Q: The target is an IclR-ED domain-containing protein from Nocardioidaceae, and the binder is a nanobody, numbered sequentially rather than by an antibody scheme.

Target: MHSPVGRRLPAYSTALGRAILAEHPADVREALVPDAIDPITTHTVTERDAVLAIIDKAADLGYAAESDESCIGVRCFGVALPFARPAIDGLSVAVPMSRLDGAREDFIIETLLSVKARLSMEFAHSVR

Starting nanobody: EVQLVESGGGLVQAGGSLRLSCVASGITISNDVLAWYRQPPGNERDWVATINGDKLYYADSVKGRFTVSRDNAKNTLYLQMNSLEPEDTATYYCWDQTNLIWGQGTLVTVSS

The two are predicted to dock like this:
Amino acid sequence: MHSPVGRRLPAYSTALGRAILAEHPADVREALVPDAIDPITTHTVTERDAVLAIIDKAADLGYAAESDESCIGVRCFGVALPFARPAIDGLSVAVPMSRLDGAREDFIIETLLSVKARLSMEFAHSVR
Amino acid sequence: EVQLVESGGGLVQAGGSLRLSCVASGITISNDVLAWYRQPPGNERDWVATINGDKLYYADSVKGRFTVSRDNAKNTLYLQMNSLEPEDTATYYCWDQTNLIWGQGTLVTVSS
Repeated sequence: MHSPVGRRLPAYSTALGRAILAEHPADVREALVPDAIDPITTHTVTERDAVLAIIDKAADLGYAAESDESCIGVRCFGVALPFARPAIDGLSVAVPMSRLDGAREDFIIETLLSVKARLSMEFAHSVR
Repeated sequence: EVQLVESGGGLVQAGGSLRLSCVASGITISNDVLAWYRQPPGNERDWVATINGDKLYYADSVKGRFTVSRDNAKNTLYLQMNSLEPEDTATYYCWDQTNLIWGQGTLVTVSS
């Protein structure tokens, strides 16, 4: 999935892109985030080290999430898909924040991580 | 239609040189974070080099032998590969990391 419908957004500022970048080694991630980050919204994180820290956290968690950074009022979640190493694609969900609560957020995250884990097991068996 | 197209691969003897090109169409890559990856015979695609603004980054295995560059007027990313070794044999891919767009790859075979 190289672009959302109707618009291309920088990988390092989206949940999907951050999840994919998080599958790269930490030193490679530093190569992948520019010094100058153009805001998409007034909430977009534009400080390079802050973006790198968000990606580091995504690597620890196995998913990335962002609120308001790509679209005001929307929270996005993303996971990388395991069909290449390093990952080259992912899966994302975008939800209006007005329709989101803690239980729905937990369900979305658990579902994305379950899909990622299931596909990782199937991919490892087919290529090993 | 947006695409990246690699060219310049082929068969070369160890110690030789090749220059790979990655031409973008349907998108302007002049300000993007761009990278080269390679997939040796086997399963994993390895990072090779990145151009990010004025900064150039290289995998340890290619430092001093490979040079990444960009020609914005031609909307093209290059990889100059010198002192090639059999271990450099791989399909080489360009990646626009800003937009998550991959090229289709060009095969480099280095014979001893």

How does the starting design sit?

A: All structures and outcomes here come from computer prediction, with nothing measured in an experiment. The nanobody's CDR3 lies along the target loop from R8 to A11 and reaches helical I20 and L32. CDR2 and V33 of CDR1 cover the target's A31 to D35, where a helix gives way to a loop. The framework contributes too: Y37 hydrogen-bonds to target H24, W47 rests on target V28, and R45 pairs backbones with target R85. This design is the first baseline, and mutations always refer to the nanobody.

Q: In CDR3, I101 rests against target R8. What does I101->M do?

A: Predicted binding is essentially unchanged, so the baseline stays. Methionine makes no stable contact with the target, which suggests that isoleucine's contact with R8 is worth little.

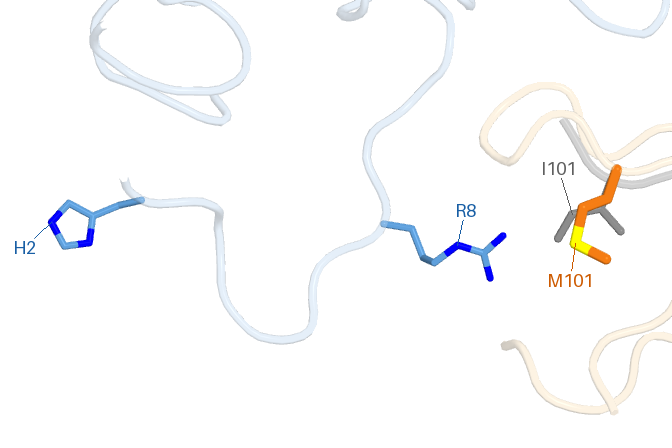
I101->M near target H2 and R8, with the old side chain in gray, the new one in orange and target residues in blue. Only one of the repeated predictions is pictured each time, with dashes for its possible hydrogen bonds; only those that persist from model to model count as bonds in the text.

Q: Nanobody V33 sits on target L32 and P34, and L100 on target A11 and I20. What about V33->S + L100->T?

A: The pair is predicted to weaken binding. S33 hydrogen-bonds to the backbone of target L32 but gives up valine's packing, while T100 only grazes A11 and I20. Two hydrophobic contacts are traded for smaller polar groups, a likely cost that cannot be apportioned between them.

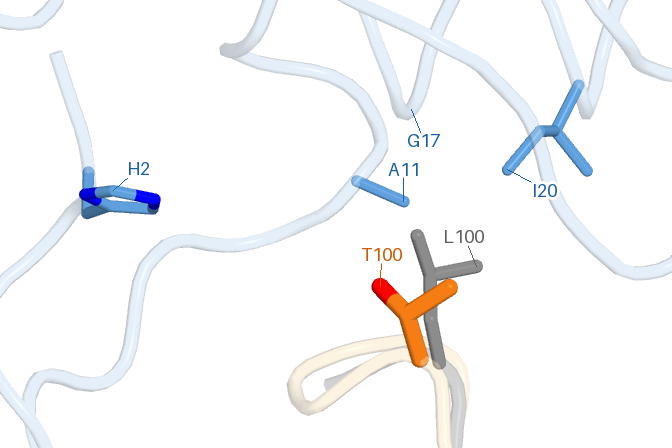
L100->T with target A11, G17 and I20.

Q: And L100->Q alone, at that same contact with target A11 and I20?

A: The modelled interface holds about level, and leucine stays. Q100 leaves I20, lies against target P10 and A11, and hydrogen-bonds to target T14 and the L9 backbone. The backbone pairing with A11 passes from nanobody T98 to Q97. The new polar contacts may offset the lost hydrophobic one.

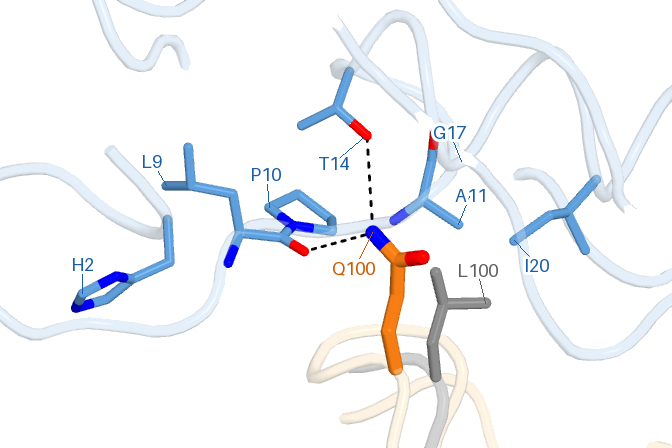
L100->Q with target L9, P10, A11, T14 and I20.

Q: In CDR2, T50 touches target A31, while N52 hydrogen-bonds to the backbone of target A31 and V33 and leans on P34. How does T50->L + N52->Q fare?

A: Predicted affinity decreases sharply, and no reliable binding arrangement emerges. Glutamine keeps the amide but places it one carbon farther out, perhaps overshooting the target backbone. Leucine could also crowd A31.

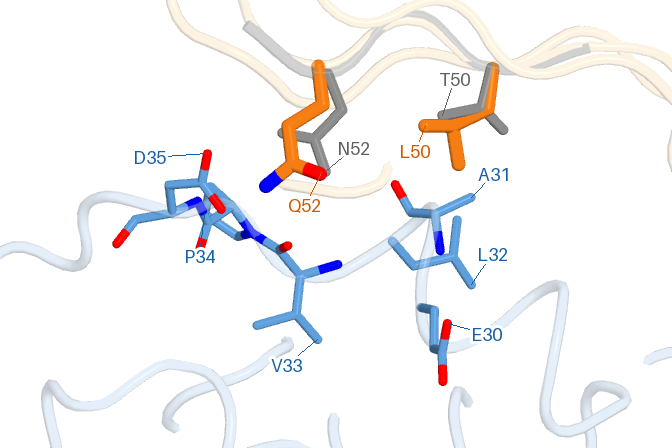
T50->L + N52->Q overlaid on the baseline pose, with target E30 to D35.

Q: Nanobody V33 contacts target L32 and P34, and N99 in CDR3 just brushes target H2 and R8. What happens with V33->M + N99->W?

A: These mutations are expected to hurt. M33 lies across target L32, V33 and P34, and W99 covers target R8 and L9. However, nanobody T50 loses target A31, and N52 loses its hydrogen bond to target V33. The extra bulk may be nudging CDR2 out of place.

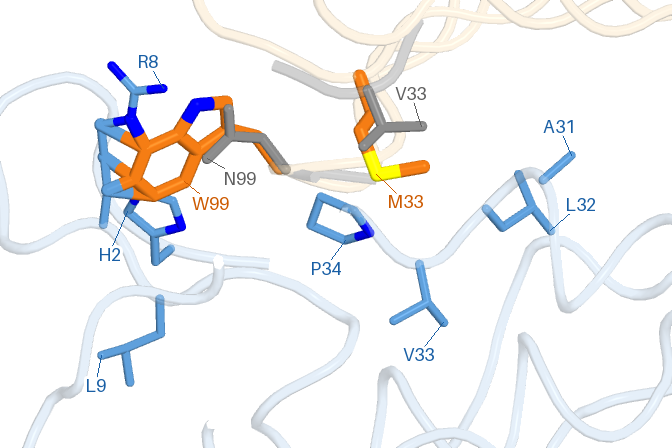
V33->M + N99->W with target R8, L9, L32, V33 and P34.

Q: Y57 in CDR2 lies against target A31. What does Y57->E give?

A: The modelled interface deteriorates. Glutamate hardly reaches A31, and the nanobody shifts: its V33 loses target P34 and its T50 loses A31, despite new framework contacts with target I88 and F123. The tyrosine ring probably helps seat this edge of the interface.

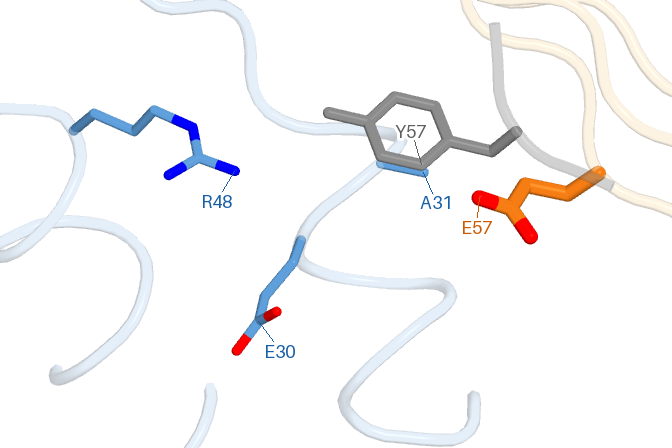
Y57->E with target E30, A31 and R48.

Q: Both halves of I27->V + V33->F are in CDR1, where I27 skims target R8 and V33 meets target L32 and P34. What is the result?

A: Binding is predicted to weaken greatly, with the nanobody's placement left uncertain. A phenyl ring may be too large for valine's space, though the shorter side chain at 27 could contribute.

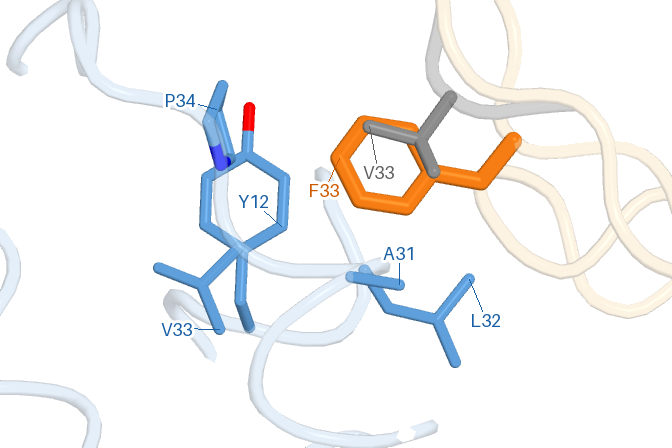
V33->F with target Y12, A31, L32, V33 and P34.

Q: Nanobody N52 holds the backbone of target A31 and V33, next to P34. What about N52->Y by itself?

A: This single mutation is predicted to impair binding severely, leaving no dependable pose. A short amide suits the exposed backbone at the end of a helix, and tyrosine presumably cannot make the same hydrogen bonds from so far out.

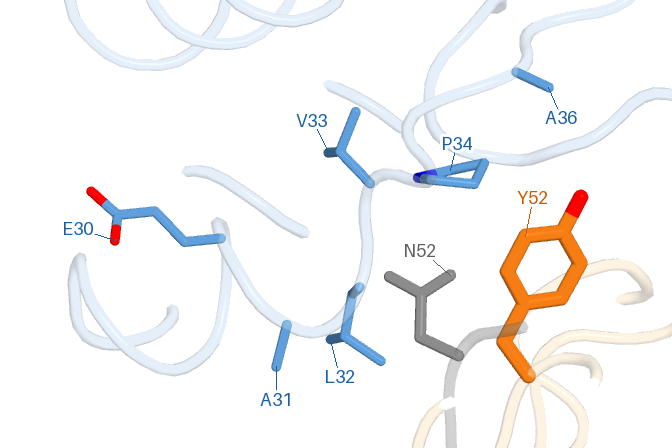
N52->Y with target A31, L32, V33 and P34.

Q: N52->D + Y57->W changes that same backbone-binding asparagine and the ring on target A31. How does it do?

A: Predicted affinity falls steeply, and the complex is too uncertain to read contacts from. Aspartate matches asparagine's size but cannot donate hydrogen bonds to backbone carbonyls, and it brings negative charge near target D35. That is a plausible cause, although tryptophan's effect is not separated from it.

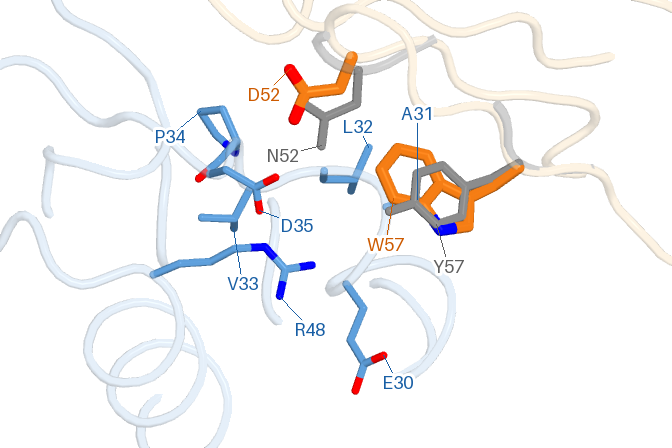
N52->D + Y57->W overlaid on the baseline pose, with target E30 to D35 and R48.

Q: With nanobody V33 on target L32 and P34, and I101 on target R8, what comes of V33->L + I101->F?

A: It is expected to hurt badly, and no convincing pose is found. Since position 101 tolerates methionine, leucine's different shape at 33 is a suspect, but a rigid ring at 101 may be a problem too.

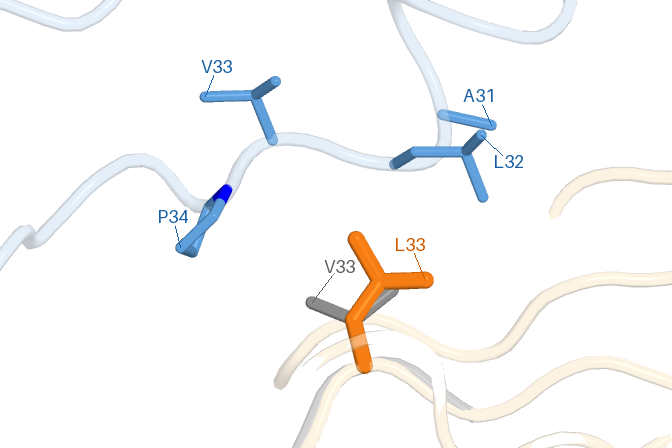
V33->L overlaid on the baseline pose, with target A31 to P34.

Q: V33->Y + L100->Q alters the contacts with target L32 and P34, and with target A11 and I20. What is predicted?

A: A large loss of binding is predicted, without a trustworthy pose. L100->Q alone is about neutral, so the evidence points to tyrosine. The space at nanobody position 33 seems too tight for an aromatic ring.

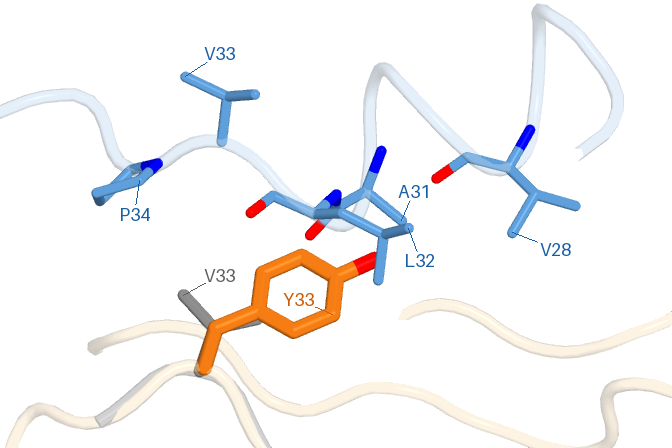
V33->Y overlaid on the baseline pose, with target V28 and A31 to P34.

Q: In CDR3, T98 touches target P10 and pairs backbones with A11, while N99 brushes target H2 and R8. What about T98->G + N99->S?

A: The modelled interface improves, and this mutant becomes the baseline. G98 and S99 make only glancing contact, but nanobody Q97 now settles against target A11 and Y12. Elsewhere, W95 loses target H24 and L100 loses target I20, so the contacts do not readily explain the gain. Smaller residues may let the loop turn more easily.

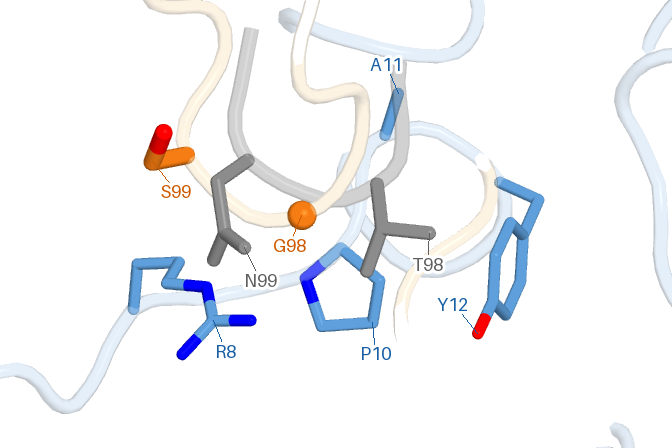
T98->G + N99->S with target R8, P10, A11 and Y12.

Q: Now G98 lightly touches target R8, L9 and P10, and S99 lightly touches R8. What does G98->D + S99->G do?

A: It is predicted to strengthen binding, and both mutations enter the baseline. D98 lies against target R8 and P10, with a backbone hydrogen bond to R8, and G99 pairs backbones with target L9. Glycine's flexibility probably lets the chains approach closely, while an acidic residue suits an arginine's neighborhood. Neither can be credited alone.

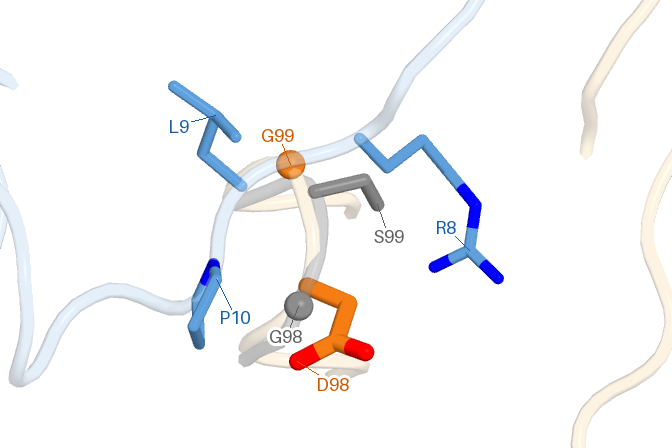
G98->D + S99->G with target R8, L9 and P10.

Q: Nanobody Y57 still rests on target A31, and I101 now only skims target R8. How about Y57->Q + I101->Y?

A: The modelled interface deteriorates markedly. Q57 keeps contact with A31 and Y101 lies against R8, but nanobody K55 ends up close to target R48, another positive charge. Repulsion and the missing ring at 57 could both matter, and an effect of Y101 cannot be excluded.

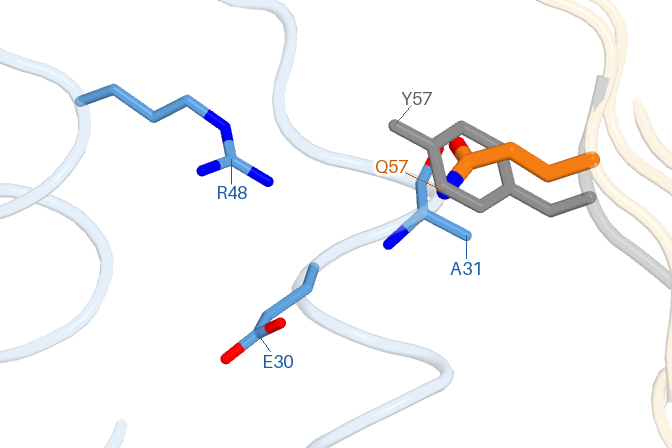
Y57->Q with target E30, A31 and R48.

Q: In this baseline, I27 rests on target R8 and G99 pairs with the backbone of target L9. What follows from I27->R + G99->L?

A: Binding is predicted to be much weaker. R27 puts a positive charge beside target R8, and L99 merely grazes target G6 and R7. Nanobody D98 takes over the pairing with L9 but loses its hydrogen bond to R8, and D96 loses a salt bridge to R8. Charge repulsion and a less flexible turn are both likely contributors.

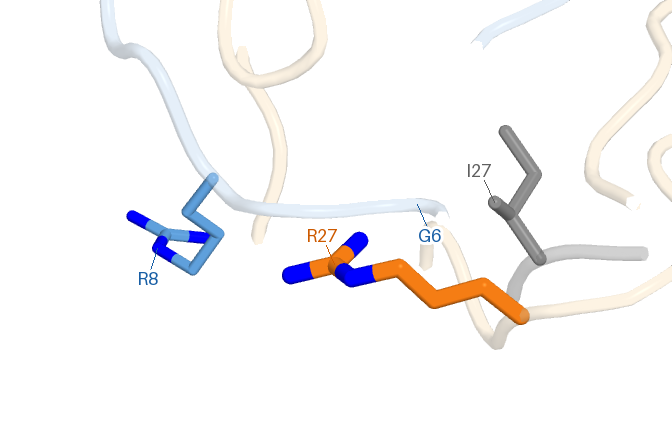
I27->R with target G6 and R8.

Q: Q97 in CDR3 pairs backbones with target A11, lies against A11 and Y12, and hydrogen-bonds to the backbone of target Y12 and L32. What does Q97->L do?

A: Predicted affinity increases, making this the new baseline. L97 keeps the backbone pairing and nestles against target A11 and L32. Nanobody W95 moves off L32 and onto target I20, L21 and H24. This largely nonpolar patch apparently gains more from hydrophobic packing than from glutamine's side-chain hydrogen bonds.

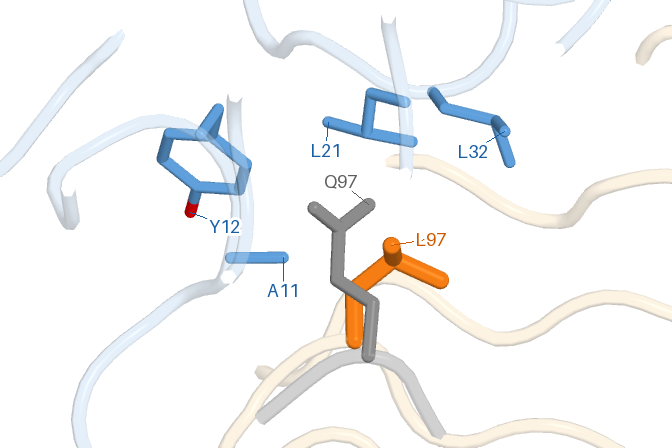
Q97->L with target A11, Y12, L21 and L32.

Q: Nanobody L100 now contacts target A11, L16, G17 and I20, while I101 skims target R8. And L100->F + I101->V?

A: The pair is predicted to impair binding heavily. F100 touches the same four residues, and V101 has no lasting contact. Meanwhile nanobody W95 loses target H24, and D98 loses target P10 and its hydrogen bond to R8. Because losing the contact at 101 costs little with methionine, the likelier cause is the ring displacing CDR3, though this is not isolated.

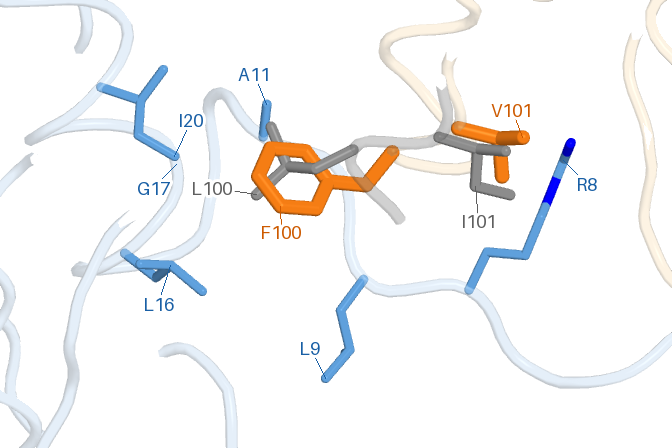
L100->F + I101->V with target R8, A11, L16, G17 and I20.

Q: Which design comes out best overall?

A: The one carrying Q97->L + T98->D + N99->G relative to the start. Its predicted binding is far better, and its interface is modelled with confidence.

Final nanobody: EVQLVESGGGLVQAGGSLRLSCVASGITISNDVLAWYRQPPGNERDWVATINGDKLYYADSVKGRFTVSRDNAKNTLYLQMNSLEPEDTATYYCWDLDGLIWGQGTLVTVSS

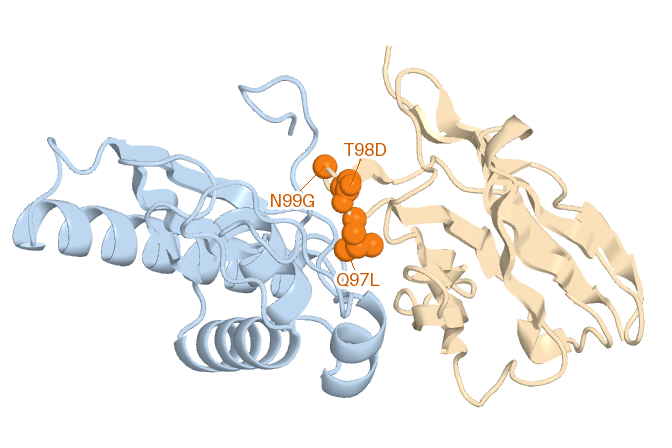
The final complex, with the target pale blue, the nanobody pale orange and the side chains that differ from the start as orange spheres.

Q: So what does this target want from a binder?

A: The predictions favor a CDR3 that follows the backbone of target R8 to A11, with aspartate at 98 and glycine at 99. Nanobody D32 and D96 form salt bridges with R8, so negative charge suits that area. Next to it, W95, L97 and L100 cover the hydrophobic surface of target A11, L16, I20, L21 and L32. Leucine is preferred over glutamine at 97, while the two are about equal at 100 in the starting design.

At target A31 to D35, the predictions favor the nanobody's compact V33, N52's short amide, Y57's ring and K55's salt bridge to D35. Framework Y37, E44, R45, W47 and W102 complete the interface, although no mutant tests them.

The changes to avoid are replacing the nanobody's N52, putting an acid at 57, or adding bulk at 33. With less certainty, because they appear only in pairs, the predictions also disfavor large residues at 99, aromatic rings at 100 or 101, and positive charge beside target R8.